User: A tryptophan sits among acidic residues and methionines at this site on a DUF433 domain-containing protein from a candidate division KSB1 bacterium.

The target is: MTRRTFGEYLVADPNICHGRLTFKGTCILVEDVLDMVSKGMNWDDIISEWHGSLTREAIMEAVSLAGEAYGEKKEKRRKARSHVSARRTHARQPA

The starting antibody Fv is: VH: QVHLQQSGAELMKPGASVKISCKATGYSITFFAIEWVKQRPGHGLEWLGEIDPSDGTTHYNEKFKGKATFTTDTSSNTAYMQLSSLTSEDSAVYYCSRNSPQEYFPYWGQGTSVTVSS VL: DIVMTQATPSIPVTPGESVSISCRSNKSLLDSYGFTLLYWFLQRPGQSPRLLIFRVSNRFSGVPDRFSGSGSGTAFTLRISRVEAADVGIYFCLQGLELPFTFGAGTKLELK

Folding the sequences together gives this model.
Amino acid sequence: MTRRTFGEYLVADPNICHGRLTFKGTCILVEDVLDMVSKGMNWDDIISEWHGSLTREAIMEAVSLAGEAYGEKKEKRRKARSHVSARRTHARQPA
Amino acid sequence: QVHLQQSGAELMKPGASVKISCKATGYSITFFAIEWVKQRPGHGLEWLGEIDPSDGTTHYNEKFKGKATFTTDTSSNTAYMQLSSLTSEDSAVYYCSRNSPQEYFPYWGQGTSVTVSS
Amino acid sequence: DIVMTQATPSIPVTPGESVSISCRSNKSLLDSYGFTLLYWFLQRPGQSPRLLIFRVSNRFSGVPDRFSGSGSGTAFTLRISRVEAADVGIYFCLQGLELPFTFGAGTKLELK
């Protein structure tokens, strides 16, 4: 497992959040921010929820990478399918 | 400036039902789950359950299943909890709280006192 | 359900002292993302609970740096350096790993 940087603002570091994609210098999961974007939150409000730890440029890069990942999945759809994750505010237990 | 404003104190008779409101300002309730918490003297804090206002999904603490029912009205930015078949065991202060992805229970309503007496 | 235990119901303190409050869980609170989902709250008399510490050691916005959290696995500690009169109240821990969310019974901090 190796540290991987995605653009200027994003990193997957094995020592941070078990290698999940995060914003550099933070433990903020990119997927949590993208969920906020997908729900239609105003970006100033998103930044406020993370207490100013994000910039608009960082959110823009996260959205751009999501668009690139969709384009790659579209190319691979001839062989496989994709799915959508809804939200991740806390863990749930089946009854 | 997230704020949760709860409805006022309720004095109820046994067997009645009561509905407590939790009005959010400073954000849309569709963005984060609403948690409900009960506090009785000597019993600490008990989580009653949660509702995701975006799709209406609920999770109830099994201990309170059938006692509490959660709903929301997104047009008024308000969450509700109804308590049914009230007994003296339901006399408590009830809180709503907004959750978030990493900071659990960062914002709380002021609490609503429910007193059940005959 | 995950059981959260605060073995000490009350701690008398003198202003300026440092104090530690313990919390234990009957199960590891580590999630699949590497977060340990342990939270600390203060409830002052007549007030709603206030989040102090999230994920073991992170101070919530506006919480003074004399509050610090530590621990791992199943054992956790909240430390308050140089206690002030405003710090009196009931401190409780919360696990956020599994539903139902469960709180410790609380540890009351009171002036001697």

How do they meet?

Reply: Every structure and binding verdict here comes from computation, not measurement. H: and L: mark the binder's heavy and light chains, numbered sequentially; unprefixed residues are the target's. CDR-H3 lies against Trp50, CDR-H1 covers Lys39 to Met41, and CDR-L1 reaches the loop around His18. Each round modifies the parent, the best design so far.

User: Can you tell me whether H:p.Phe31Ile/H:p.Asp52Asn/H:p.Asn99His/H:p.Pro101Ser damages the interface?

Reply: Yes, predicted binding suffers badly, and no reliable pose emerges. In the parent, H:Phe31 rests on Lys39, Gly40 and Met41, and H:Pro101 on Asp32, Met36 and Trp50; the other positions contribute little contact. Losing those rings may matter, but the changes cannot be separated.

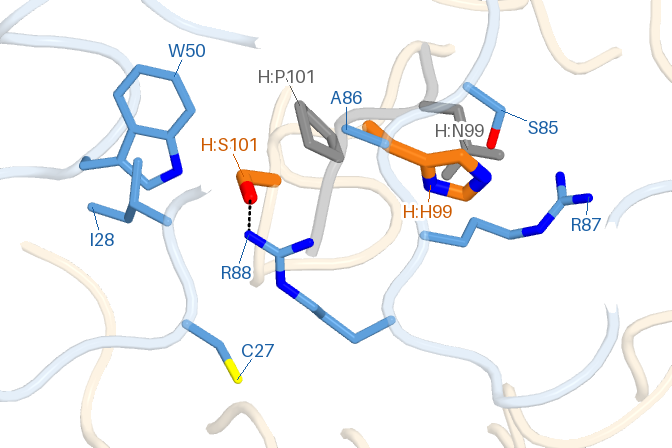
H:p.Pro101Ser and H:p.Asn99His near Trp50 and Arg87, with old side chains gray, new ones orange and target residues blue. Only one of the repeated predictions is pictured each time, with dashes for its possible hydrogen bonds; the discussion ignores those that don't recur across predictions.

User: Does L:p.Tyr33Phe/L:p.Phe60Lys strengthen or weaken the complex?

Reply: It is predicted to weaken it greatly, leaving the pose uncertain. L:Tyr33 hydrogen-bonds to Arg20 and Glu31, while L:Phe60 only grazes His51. The missing hydroxyl is a plausible cause, though untested alone.

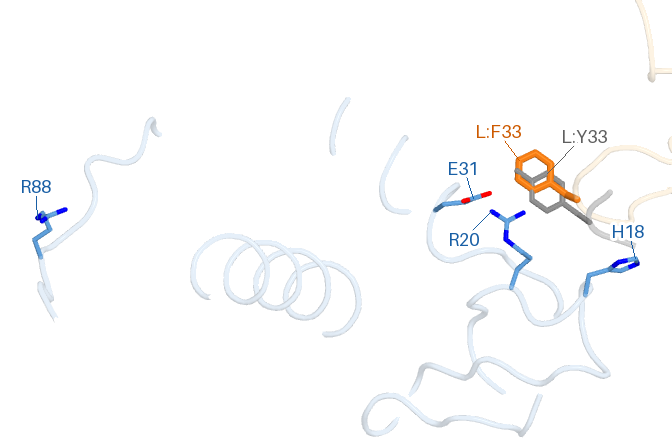
L:p.Tyr33Phe with His18, Arg20, Glu31 and Arg88.

User: Assess whether L:p.Gly34Arg/L:p.Ser61Met damages binding.

Reply: It doesn't; predicted binding improves, and this becomes the parent. Longer side chains replace glancing contacts: L:Arg34 lies against His18 and makes a backbone hydrogen bond to it, while L:Met61 meets His51. As the pose shifts, H:Gln102 gains a hydrogen bond to the Cys27 backbone, though L:Ser32 and L:Tyr33 lose theirs to His18 and Arg20, respectively.

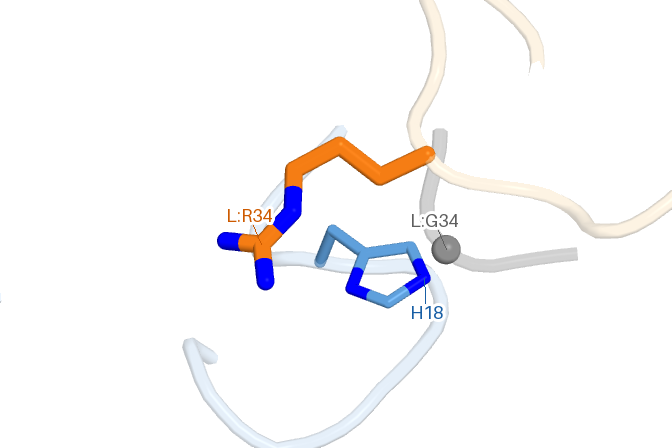
L:p.Gly34Arg beside His18.

User: Would H:p.Pro101Asp/H:p.Glu103Trp damage the interface?

Reply: Yes, binding likely suffers severely; no dependable pose is found. Aspartate would bring negative charge near Asp32, and tryptophan removes the carboxylate of H:Glu103, which hydrogen-bonds to His51. Either could be responsible.

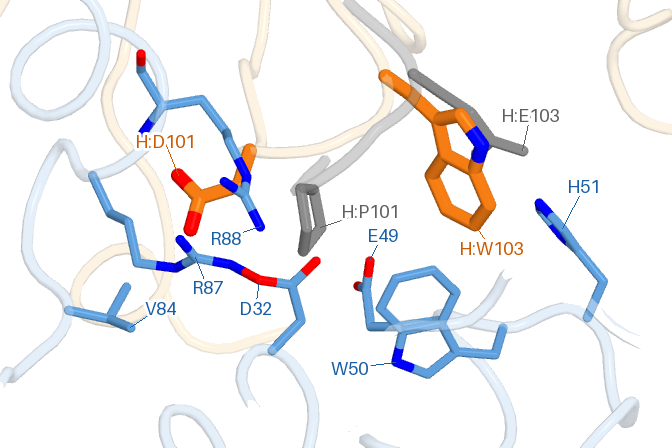
H:p.Pro101Asp/H:p.Glu103Trp overlaid on the parent's pose, with Asp32, Trp50 and His51.

User: Does H:p.Ser100Glu strengthen or weaken the complex?

Reply: It weakens the modelled complex sharply, with no settled pose. H:Ser100 sits just within reach of Glu49, so a larger, acidic residue probably crowds or repels it.

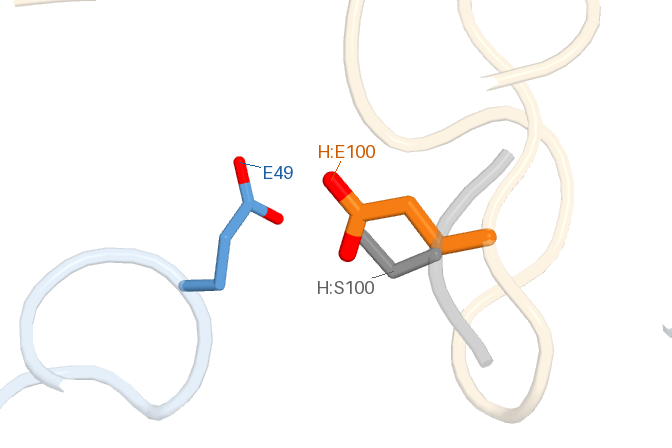
H:p.Ser100Glu overlaid on the parent's pose beside Glu49.

User: Assess H:p.Gln102Thr/L:p.Leu37Asn/L:p.Leu97Tyr/L:p.Leu99Ser for damage to binding.

Reply: Predicted binding suffers heavily, and the placement is uncertain. H:Gln102 bridges the Cys27 backbone and Trp50, which threonine may be too short to do. The leucines make little or no target contact, but could support the binder's loops.

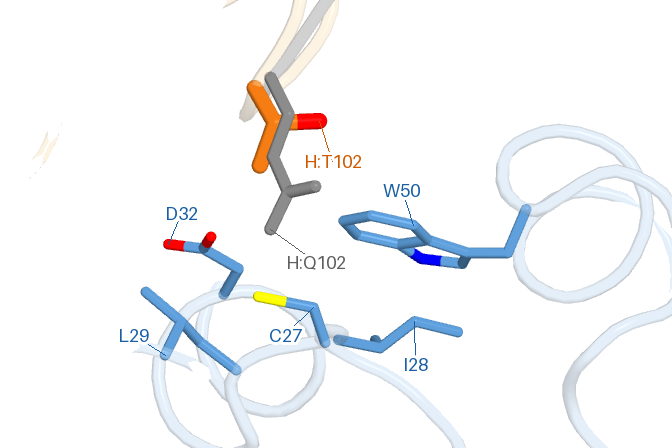
H:p.Gln102Thr with Cys27, Leu29 and Trp50.

User: Can you say whether H:p.Gln102Gly/L:p.Asn58Glu harms the interface?

Reply: Yes, binding likely falls steeply, again without a credible pose. Glycine removes the side chain reaching Cys27 and Trp50, whereas L:Asn58 has no stable contact. This points to the glutamine again, without isolating it.

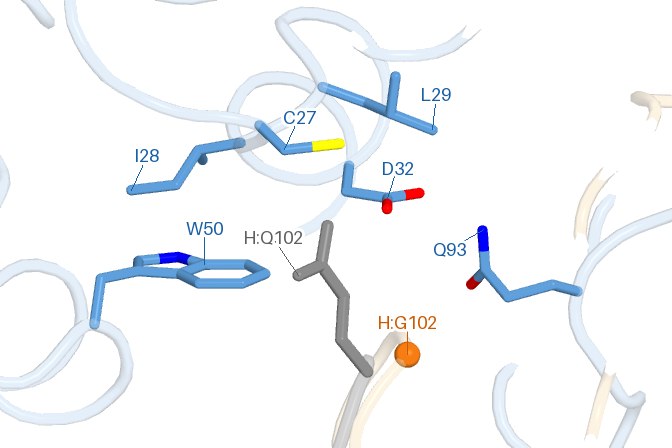
H:p.Gln102Gly with Cys27, Ile28 and Trp50.

User: Does H:p.His59Thr/L:p.Phe101His strengthen or weaken the complex?

Reply: It weakens it, by prediction. Neither position holds a steady target contact before or after. The pose moves and H:Glu103 stops resting against His51, suggesting an indirect effect.

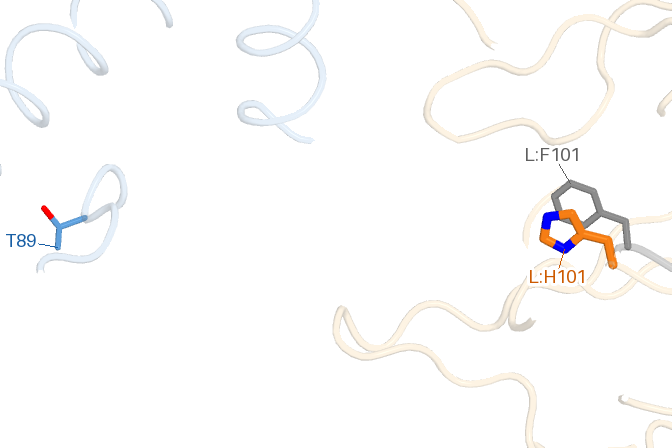
L:p.Phe101His near Thr89.

User: Assess whether L:p.Leu97Met damages binding.

Reply: It does; predicted binding suffers. Leucine brushes Arg92 in the parent, while methionine finds no steady partner. Packing also disappears between H:Phe32 and Met36, L:Tyr33 and Leu29, and L:Phe60 and His51, for no evident local reason.

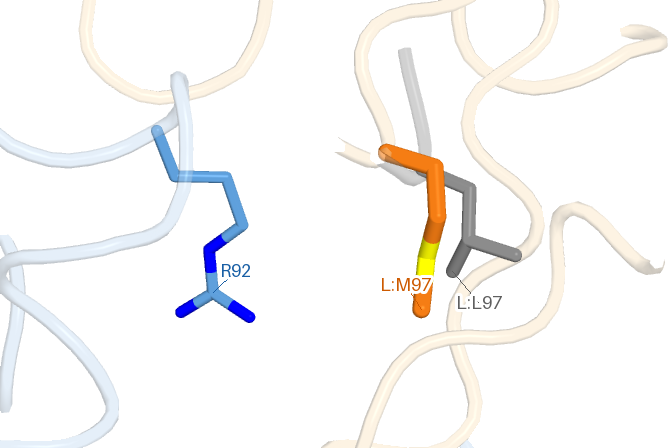
L:p.Leu97Met near Arg92.

User: Would H:p.Phe31Tyr/H:p.Glu103Gly damage the interface?

Reply: Yes, binding likely suffers greatly, and the pose is unresolved. Tyrosine adds a hydroxyl to the ring covering Lys39 to Met41, while glycine removes the side chain holding His51. The second looks more drastic, but neither is tested alone.

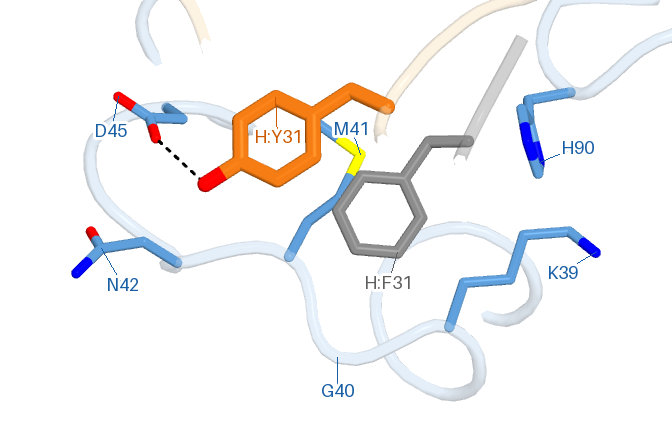
H:p.Phe31Tyr with Lys39, Gly40 and Met41.

User: Does H:p.Pro101Leu strengthen or weaken the complex?

Reply: It weakens it drastically in the prediction, which yields no trustworthy pose. Hydrophobicity alone seems insufficient against Asp32, Met36 and Trp50; branched leucine may fit less well than proline's ring.

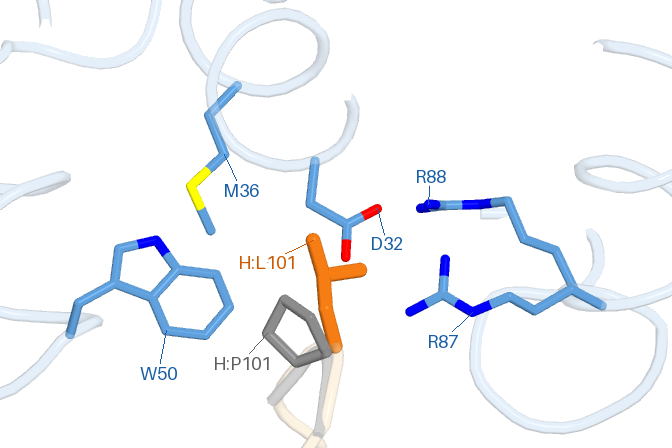
H:p.Pro101Leu with Asp32, Met36 and Trp50.

User: Assess whether H:p.Asp52Gln/H:p.Ser54Tyr/H:p.Pro101Tyr/L:p.Leu97Met damages binding.

Reply: It doesn't; computed binding improves, and all these changes enter the parent. H:Tyr101 keeps proline's partners and adds packing and a hydrogen bond with Asp35. H:Tyr54 reaches Lys39, where serine had no steady contact. H:Gln52 and L:Met97 have no regular partners, and L:Phe60 leaves His51 as the pose shifts. The tyrosines plausibly drive the gain, especially since the methionine was unfavorable alone.

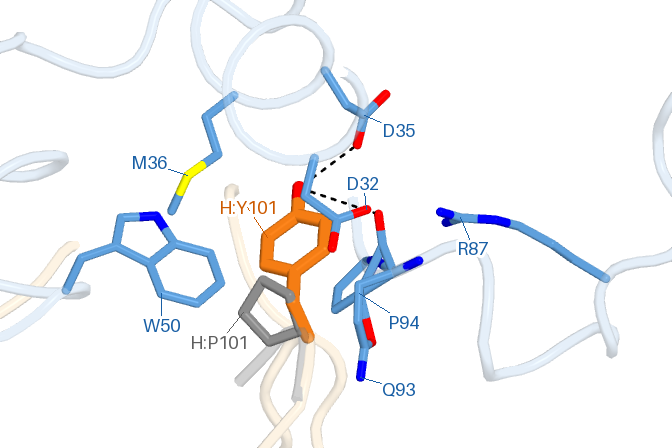
H:p.Pro101Tyr with Asp32, Asp35, Met36 and Trp50.

User: Can you tell me whether L:p.Glu98Arg damages the interface?

Reply: No, it likely benefits binding, and it is carried forward. Neither side chain steadily touches the target, so direct contact cannot explain this. In the shifted pose, L:Asp31 and L:Ser32 gain backbone hydrogen bonds to His18, and L:Tyr33 to Arg20. Meanwhile L:Tyr33 leaves Glu31, and L:Arg34 loses its bond to His18.

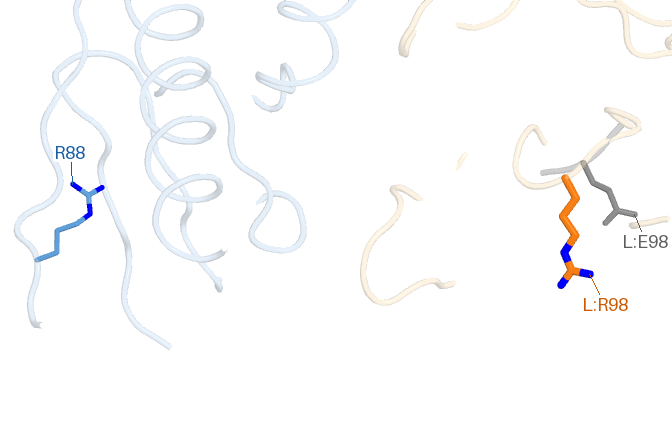
L:p.Glu98Arg near Arg88.

User: Does L:p.Phe35Tyr/L:p.Arg55Tyr strengthen or weaken the complex?

Reply: It is expected to weaken it greatly. L:Phe35 nestles against Cys17, His18 and Leu29; tyrosine keeps only Cys17 of these and meets Arg87. L:Tyr55 also turns to Arg87, hydrogen-bonding there, where arginine skimmed Cys27. L:Tyr33 regains Glu31, but its backbone bond to Arg20 goes, as does that of L:Asp31 to His18. The new contacts apparently cannot compensate.

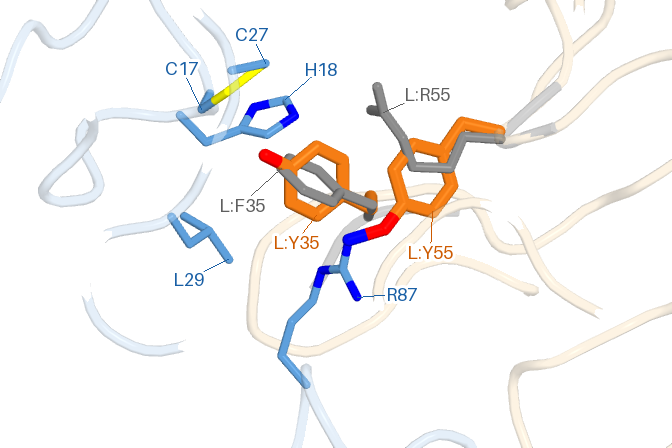
L:p.Phe35Tyr/L:p.Arg55Tyr with Cys17, His18, Leu29 and Arg87, the parent overlaid on the new pose.

User: Assess whether H:p.Tyr101Asp damages binding.

Reply: It does; predicted binding suffers severely, with no convincing pose. The ring against Met36 and Trp50 and the hydroxyl suited to Asp35 give way to a charge that Asp32 and Asp35 probably repel.

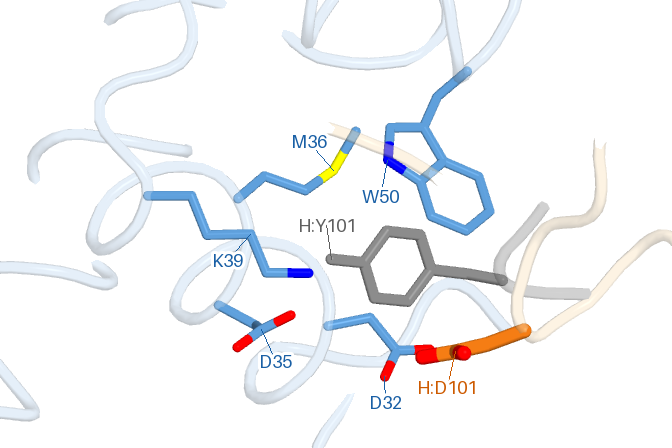
H:p.Tyr101Asp overlaid on the parent's pose, with Asp32, Asp35, Met36 and Trp50.

User: Would L:p.Phe35Tyr alone damage the interface?

Reply: Yes, binding likely suffers, though less than with L:p.Arg55Tyr alongside. The ring keeps Cys17 but trades His18 and Leu29 for Cys27. L:Asp31 and L:Ser32 lose their backbone bonds to His18, while L:Arg34 recovers its own. This largely nonpolar spot seems to accommodate a hydroxyl poorly.

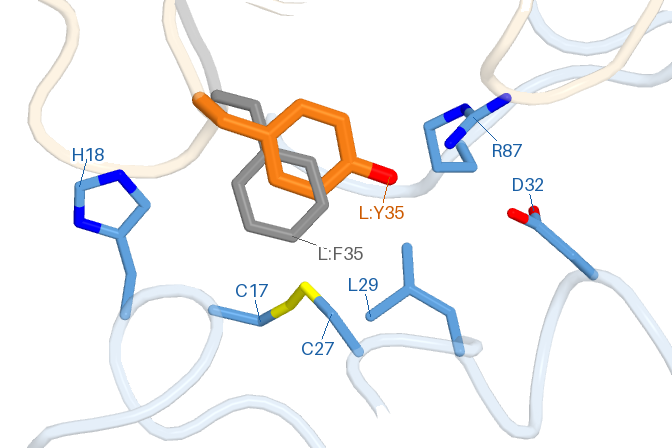
L:p.Phe35Tyr with Cys17, His18, Cys27 and Leu29, the parent overlaid on the new pose.

User: Does H:p.Tyr101Val/L:p.Asp31Glu/L:p.Tyr33Phe/L:p.Phe35Arg strengthen or weaken the complex?

Reply: It weakens predicted binding enormously, and no pose is secure. Valine cannot donate a side-chain hydrogen bond to Asp35, phenylalanine lacks a hydroxyl for Arg20, and arginine brings charge toward Cys17 and Leu29. Glutamate might also disturb the loop at His18. Their individual costs are unknown.

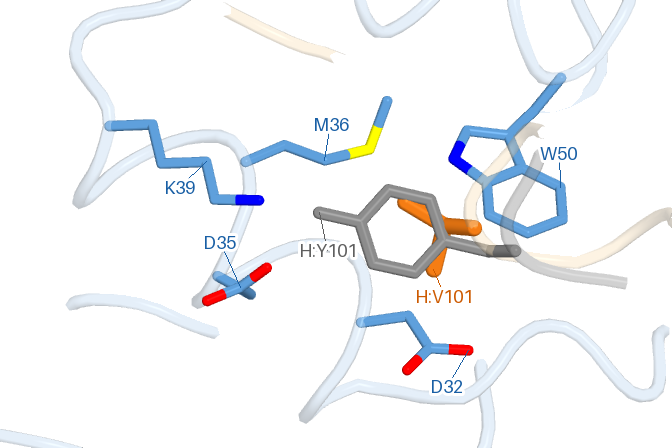
H:p.Tyr101Val overlaid on the parent's pose, with Asp35, Met36 and Trp50.

User: Which design comes out best?

Reply: The one combining H:p.Asp52Gln/H:p.Ser54Tyr/H:p.Pro101Tyr with L:p.Gly34Arg/L:p.Ser61Met/L:p.Leu97Met/L:p.Glu98Arg. It is predicted to bind far better than the start, with a confidently modelled interface.

Its sequence is: VH: QVHLQQSGAELMKPGASVKISCKATGYSITFFAIEWVKQRPGHGLEWLGEIQPYDGTTHYNEKFKGKATFTTDTSSNTAYMQLSSLTSEDSAVYYCSRNSYQEYFPYWGQGTSVTVSS VL: DIVMTQATPSIPVTPGESVSISCRSNKSLLDSYRFTLLYWFLQRPGQSPRLLIFRVSNRFMGVPDRFSGSGSGTAFTLRISRVEAADVGIYFCLQGMRLPFTFGAGTKLELK

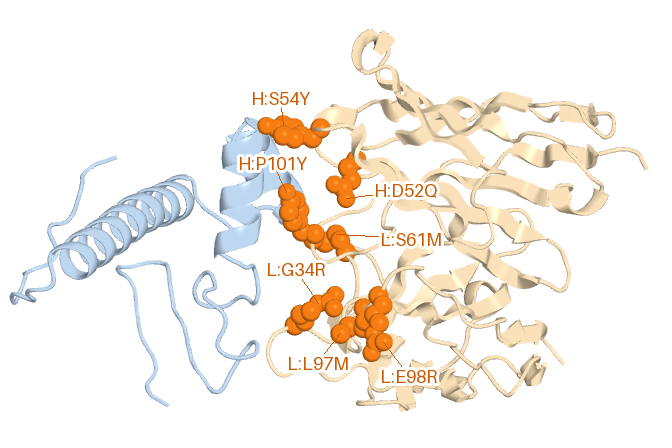
The whole final complex, with the target pale blue, the binder pale orange and side chains differing from the start as orange spheres.

User: What does this target want from a binder?

Reply: The predictions favor a ring at H:101, with tyrosine covering Met36 and Trp50 while bonding to Asp35. Around it, they favor H:Arg98 pairing with Glu49, small polar H:Ser100 bonding to the same residue, H:Gln102 reaching the Cys27 backbone, and H:Glu103 and L:Met61 meeting His51. Aromatic H:Phe31, H:Phe32 and H:Tyr54 cover the Lys39 to Met41 stretch. CDR-L1 supplies backbone bonds to His18, L:Tyr33 for Arg20, and nonpolar L:Phe35 for Cys17 and Leu29. Arginine at L:98 appears to help indirectly.

Single changes argue against glutamate at H:100, aspartate or leucine at H:101, and tyrosine at L:35. Shortening H:Gln102, replacing H:Glu103 or removing the L:Tyr33 hydroxyl also looks unfavorable, though that evidence comes only from combined changes.